User: The target is thioredoxin from an Alphaproteobacteria bacterium, a small redox protein.
Target sequence: MKVINDGEFAAEIQNSDVPVLVDFFAEWCSPCRQLTPVLEEVSNELGGKLKVVKMNIDDSPETPTNFGVRGIPTLIMFKNGEAVATHTGAMTKSKLTAWLNEQLD
Starting nanobody: QVQLVESGGGLVQAGGSLRLSCAASGFTFEVWRMEWYRQAPGKEREGLAGIDNDGHGTRYADSVKGRFTISRDNAKNTVYLQMNSLKPEDTAVYYCNVYVYADPDLYLIYWGQGTQVTVSA

Modelled complex:
Amino acid sequence: MKVINDGEFAAEIQNSDVPVLVDFFAEWCSPCRQLTPVLEEVSNELGGKLKVVKMNIDDSPETPTNFGVRGIPTLIMFKNGEAVATHTGAMTKSKLTAWLNEQLD
Amino acid sequence: QVQLVESGGGLVQAGGSLRLSCAASGFTFEVWRMEWYRQAPGKEREGLAGIDNDGHGTRYADSVKGRFTISRDNAKNTVYLQMNSLKPEDTAVYYCNVYVYADPDLYLIYWGQGTQVTVSA
């Protein structure tokens, strides 16, 4: 999955023909590391229906602050450049899949 | 209840130094990573420095690397930011924060109220 920074964020959200899921993480965050393989698996299963990117909050603190990220990991889904759903905390694959299906519906 | 209280801000001349303190309470201070951020008027909040629980792992933003030093005193539940070679561009409200492991799935972020630093030419 692509790691983007504060400077890349607007373009990645605006230039996508599909919803964009942003995973806010840090290298020292154990539940963030546990979520990564779950995200990869679900992203592959969804094919081109969803674009998944990651943002490191230590390297790119502007965007998580602007969107009110209060904990990590946090997932925010963007549709047409707008934040439409937020989930805070890691999830199992089944919970992540259910949550995403609710948003992509 | 987690509380973070910053102090040590004030007015200083360019080229001068200040030491900020962040007094922590309401959690087991010595087990958590601490960070410093700042927000200048009309600008977005910027991360400056972080320090691991034992004081050995530190990280600095490029804009302050070599001028600012983060440290902690776990006996006093306090994290410090030593700011040297201050520039007018360093004028901002300075915040400390902590990421507290809430459960296996989540780190929560807590902020202090901030302390003003003003650097005059």
Where is the site?

Reply: It spans the target's W28 to P31, the stretch from I57 to T65, the loop R70 to P73, and T88 to A90, with D6 at the edge. Numbering is sequential along each chain, rather than an antibody scheme. All structures and binding outcomes here are computed predictions, not measurements.

User: What does Y99->R do in the binder's CDR3?

Reply: The starting design has no reliable pose, so Y99 has no assignable partners. The mutation is predicted to be tolerated, but placement stays uncertain and the start remains the running best.

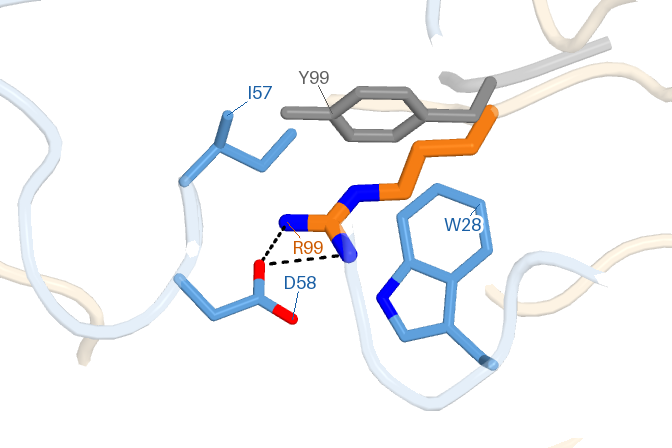
Y99->R near target W28, I57 and D58, with the old side chain gray, the new one orange and target residues blue. The close-ups each come from a single predicted structure, whose polar contacts are dashed; some don't hold up in repeat predictions, and the text doesn't count them.

User: And D105->L with Y107->N?

Reply: Neither original CDR3 residue has dependable contacts. Together the mutations are a predicted loss. The pose is still unsettled, so contacts cannot say why.

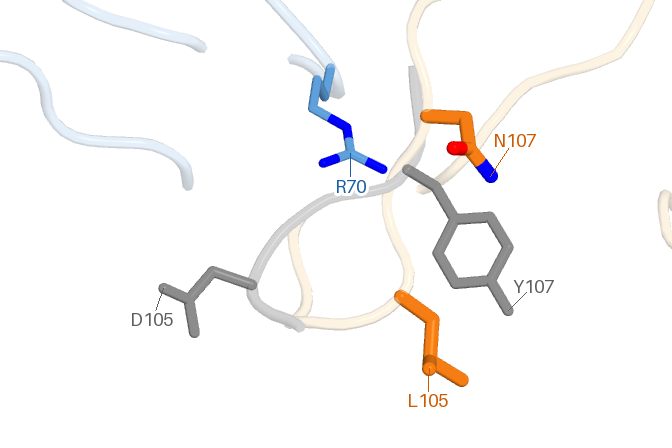
Y107->N and D105->L near target R70, with the old binder overlaid on the new pose.

User: What about D105->W alone?

Reply: D105's partners are again unknown. Predicted binding is about unchanged, and the large aromatic ring does not settle the pose.

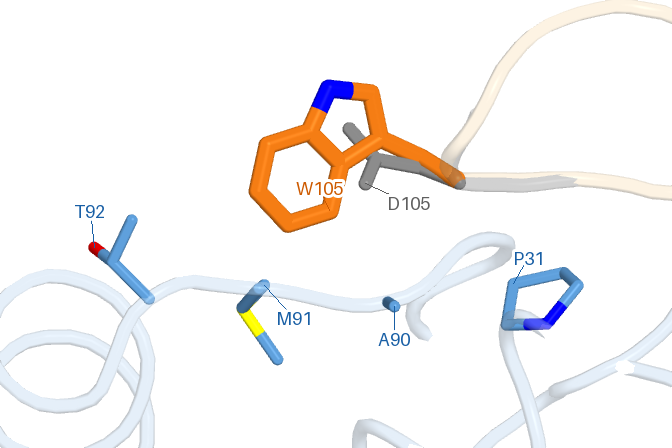
D105->W beside target P31, A90, M91 and T92.

User: How do E46->Y, G47->N and Y107->P fare?

Reply: These two framework positions and one CDR3 position have no trustworthy contacts beforehand. The variant is predicted to bind more weakly and still lacks a clear pose. Both variants replacing Y107 lose, hinting that it matters, though neither isolates it.

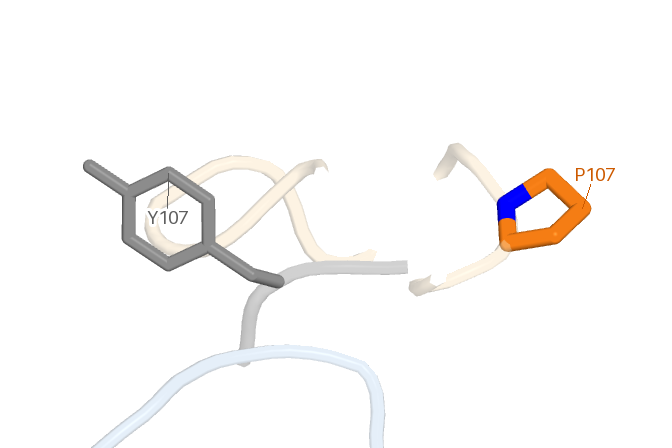
Y107->P, with the old binder overlaid on the new pose and no target residue close enough to draw.

User: What happens with D52->N in CDR2 and Y101->V in CDR3?

Reply: Neither old residue can be placed against the target. The pair is predicted to stabilize the complex and becomes the running best. A credible pose emerges, yet neither new residue steadily touches the target. Removing a negative charge might help near this partly acidic site, but the two effects cannot be separated.

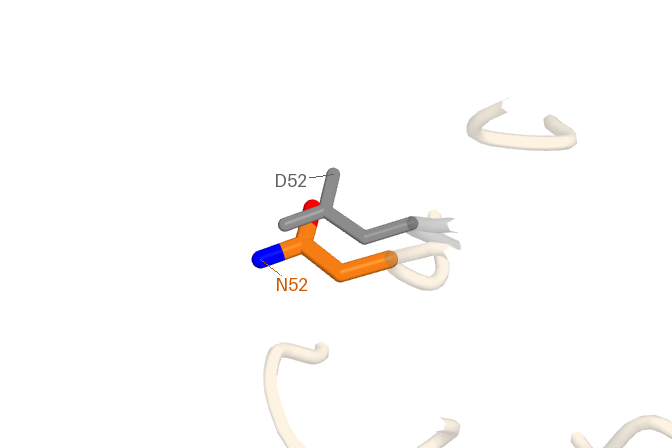
D52->N, with no target residue within drawing range.

User: And E30->P in CDR1?

Reply: Binder E30 makes no steady target contact. The mutation brings a large predicted gain and is carried forward. Proline makes none either, and binder Y107 loses its packing on target C29, so contacts do not explain it. Proline may stiffen CDR1 in a useful shape, or losing the charge may help.

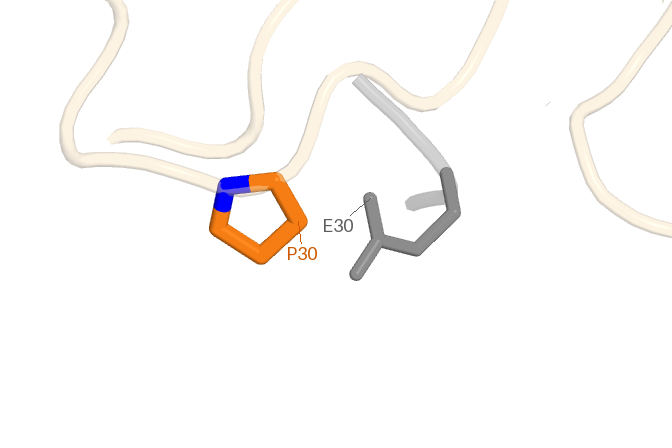
E30->P, with the old binder overlaid on the new pose and no target residue near enough to show.

User: What does Y99->W do?

Reply: Binder Y99 now rests against target W28, I57 and I72. Tryptophan is predicted to be tolerated, leaving the running best unchanged. It keeps those partners and adds G71, which binder I109 gives up, while Y107 regains C29. The larger ring seems mostly to redistribute the packing.

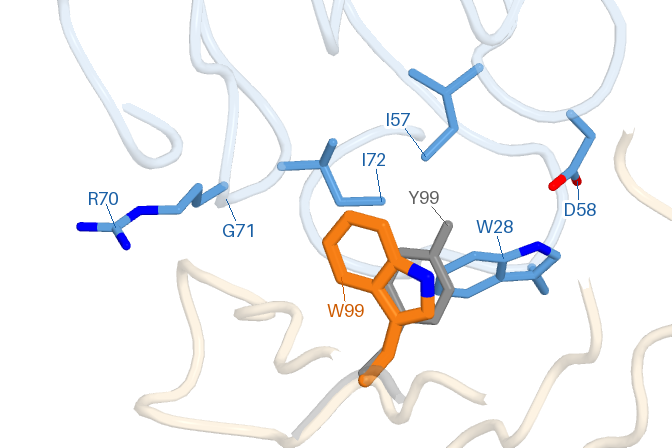
Y99->W among target W28, I57, D58, R70, G71 and I72.

User: And D105->L by itself?

Reply: Binder D105 packs against target A90, and their backbones share a hydrogen bond. There is essentially no predicted gain or loss, so the mutation is not kept. Leucine preserves both interactions, which suggests that the backbone matters more here than the side chain.

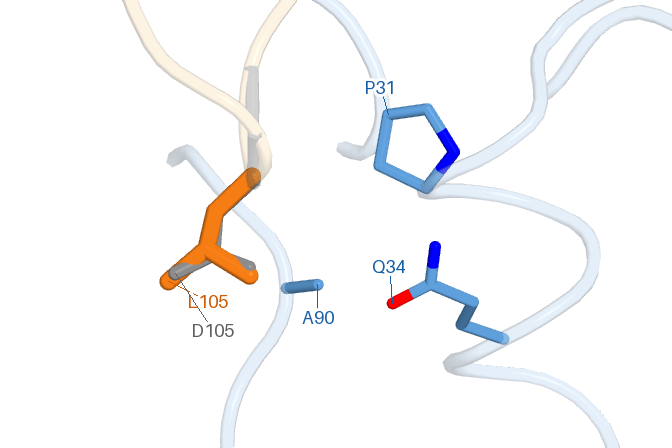
D105->L near target P31, Q34 and A90.

User: What about F29->Y in CDR1, with V101->P and D105->G?

Reply: Of these binder residues, only D105 steadily touches the target, at A90. The variant is predicted to bind more tightly and becomes the running best. G105 retains the backbone bond without the packing, while Y29 and P101 make no steady contact. Binder R33 gains a salt bridge to target D58 as R59 leaves it, and Y107 meets C29 again. Proline and glycine may reshape CDR3, but no single mutation can take the credit.

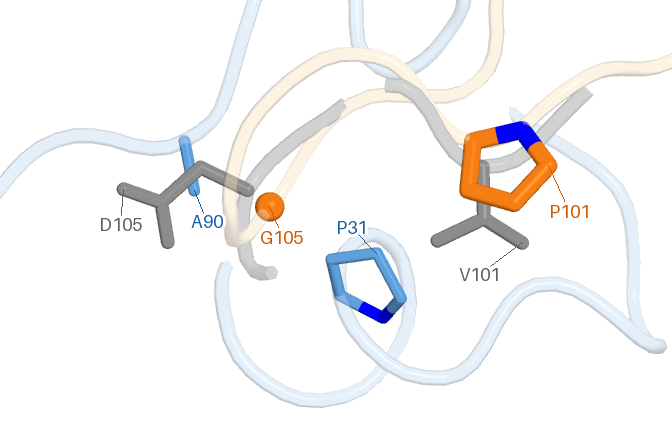
D105->G and V101->P, with target P31 and A90.

User: How about Y99->G with D103->S?

Reply: Binder Y99 lies against target W28 and I57, while D103 has no steady partner. The pair is predicted to be advantageous and is kept. G99 only grazes W28, and S103 makes no steady contact. However, binder E35 now hydrogen-bonds to W28, I109 packs against it, and Y37 hydrogen-bonds to D58. The R33 salt bridge, Y107's contact with C29 and I109's with G71 disappear. Removing the ring may let its neighbors close in, though the lost charge at 103 could also contribute.

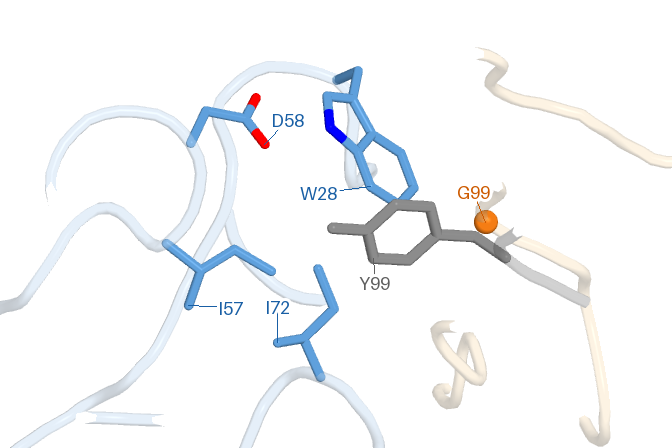
Y99->G with target W28, I57, D58 and I72.

User: What do N52->Y and L108->Y do?

Reply: Binder N52 brushes target W28, and L108 in CDR3 lightly touches R70 and G71. The variant is predicted to destabilize the complex severely and is dropped. Y52 packs against W28 and hydrogen-bonds to its backbone, while Y108 stays peripheral. But binder W32 loses W28, and R45 loses its backbone hydrogen bond to target E62. The added bulk may displace better interactions, with either tyrosine possibly responsible.

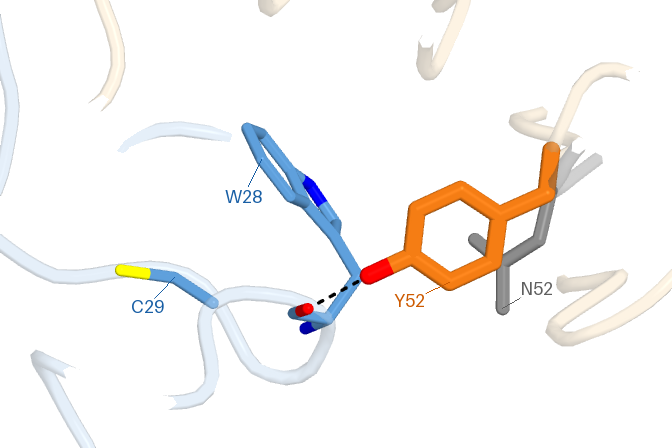
N52->Y beside target W28 and C29.

User: And L108->K?

Reply: L108 has only that light contact with target R70 and G71. Lysine is predicted to be damaging, so leucine stays. K108 skims the same residues, and binder E44 ends up near the like-charged target E62. A positive charge beside R70 may be unfavorable, but since the tyrosine variant also loses, leucine may simply support the loop better.

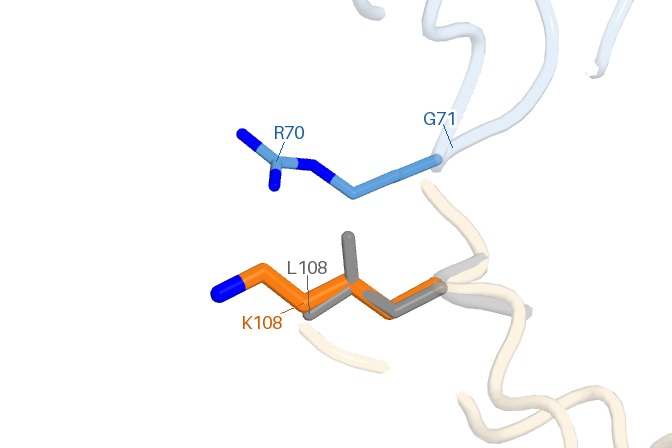
L108->K next to target R70 and G71.

User: What does G47->Y do in the framework?

Reply: Binder G47 scarcely reaches target D58. The mutation is a predicted gain and joins the running best. Y47 packs against D58, binder R33 recovers its salt bridge there, and Y37 adds a hydrogen bond to D58's backbone. The ring probably fills a gap and steadies the polar contacts around this aspartate.

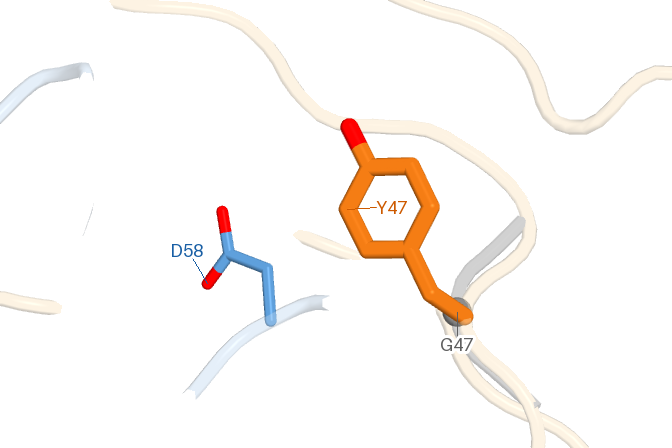
G47->Y with target D58.

User: And G105->Q with L106->N?

Reply: Binder G105 holds the backbone bond to target A90, and L106 lies against G71, T88 and G89. The pair is predicted to bind about as tightly and is not adopted. Q105 keeps the bond and packs on G89 and A90, while N106 retains only T88. Packing gained at one position may offset packing lost at the other.

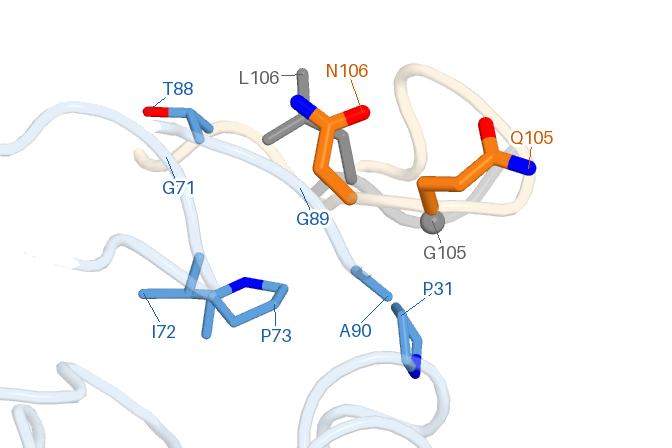
G105->Q and L106->N by target P31, G71, I72, P73, T88, G89 and A90.

User: What about Y47->R, L106->E and I109->V?

Reply: Binder Y47 covers target D58, and L106 meets G71, T88 and G89. I109 nestles against W28, I57, R70 and I72, with a backbone hydrogen bond to R70. The result is a large predicted loss, and the variant is rejected. No reliable pose remains. Adding charges at two packing positions while shortening a third may undo the fit, but the cause is not isolated.

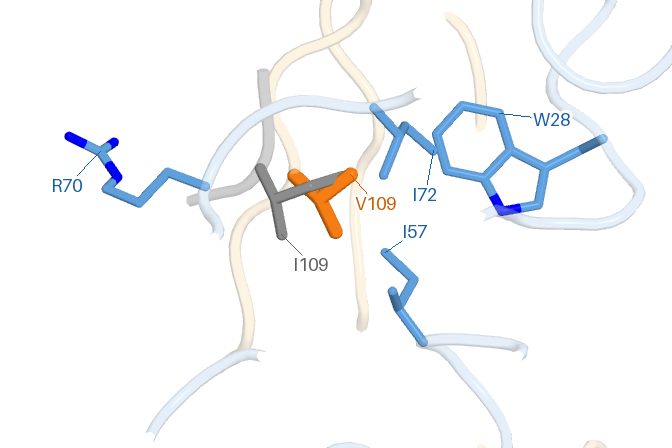
I109->V with target W28, I57, R70 and I72.

User: And L106->Q?

Reply: Binder L106 packs against target G71, T88 and G89. Glutamine is predicted to be tolerated, and the running best stands. It touches those residues only lightly, along with P31, I72 and P73. As with asparagine, the position seems to accept a neutral polar side chain.

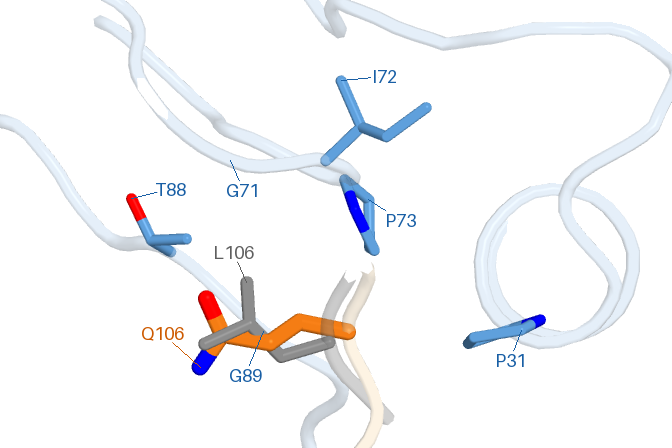
L106->Q among target P31, G71, I72, P73, T88 and G89.

User: Which design is best overall?

Reply: It carries F29->Y, E30->P, G47->Y, D52->N, Y99->G, Y101->P (by way of valine), D103->S and D105->G. It has a confidently modelled interface and is predicted to bind far more tightly than the start.
Final sequence: QVQLVESGGGLVQAGGSLRLSCAASGFTYPVWRMEWYRQAPGKEREYLAGINNDGHGTRYADSVKGRFTISRDNAKNTVYLQMNSLKPEDTAVYYCNVGVPASPGLYLIYWGQGTQVTVSA

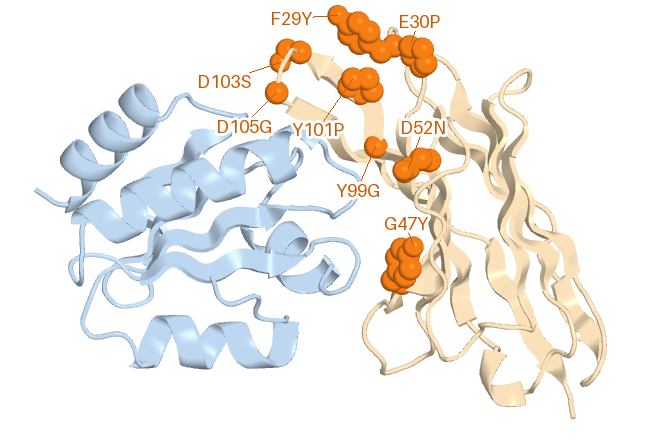
The final complex, with the target pale blue, the binder pale orange and side chains that differ from the start as orange spheres.

User: What does this target want from a binder?

Reply: The predictions favor surrounding target W28 with packing from binder W32, R33, Y107 and I109, plus a hydrogen bond from E35. Binder Y107 and I109 also bond backbone to backbone with target I72 and R70, and position 105 does so with A90. Aromatic 107 and branched, hydrophobic 109 look worth preserving, though neither is changed alone.

On the acidic side, the models favor tyrosines at binder 37 and 47 against target D58, and arginines at 33, 59 and 45 pairing with D58, D59 and E62. Binder W111 covers target P61. Away from direct contact, proline at binder 30 is strongly favored, while 99 needs no large side chain, 105 accepts varied ones, and 106 accepts leucine or a neutral amide.

The predictions argue against lysine at 108, tyrosines at 52 and 108 together, and charges at 47 and 106 combined with a smaller 109. An added contact is no guarantee of a predicted gain when established ones are lost.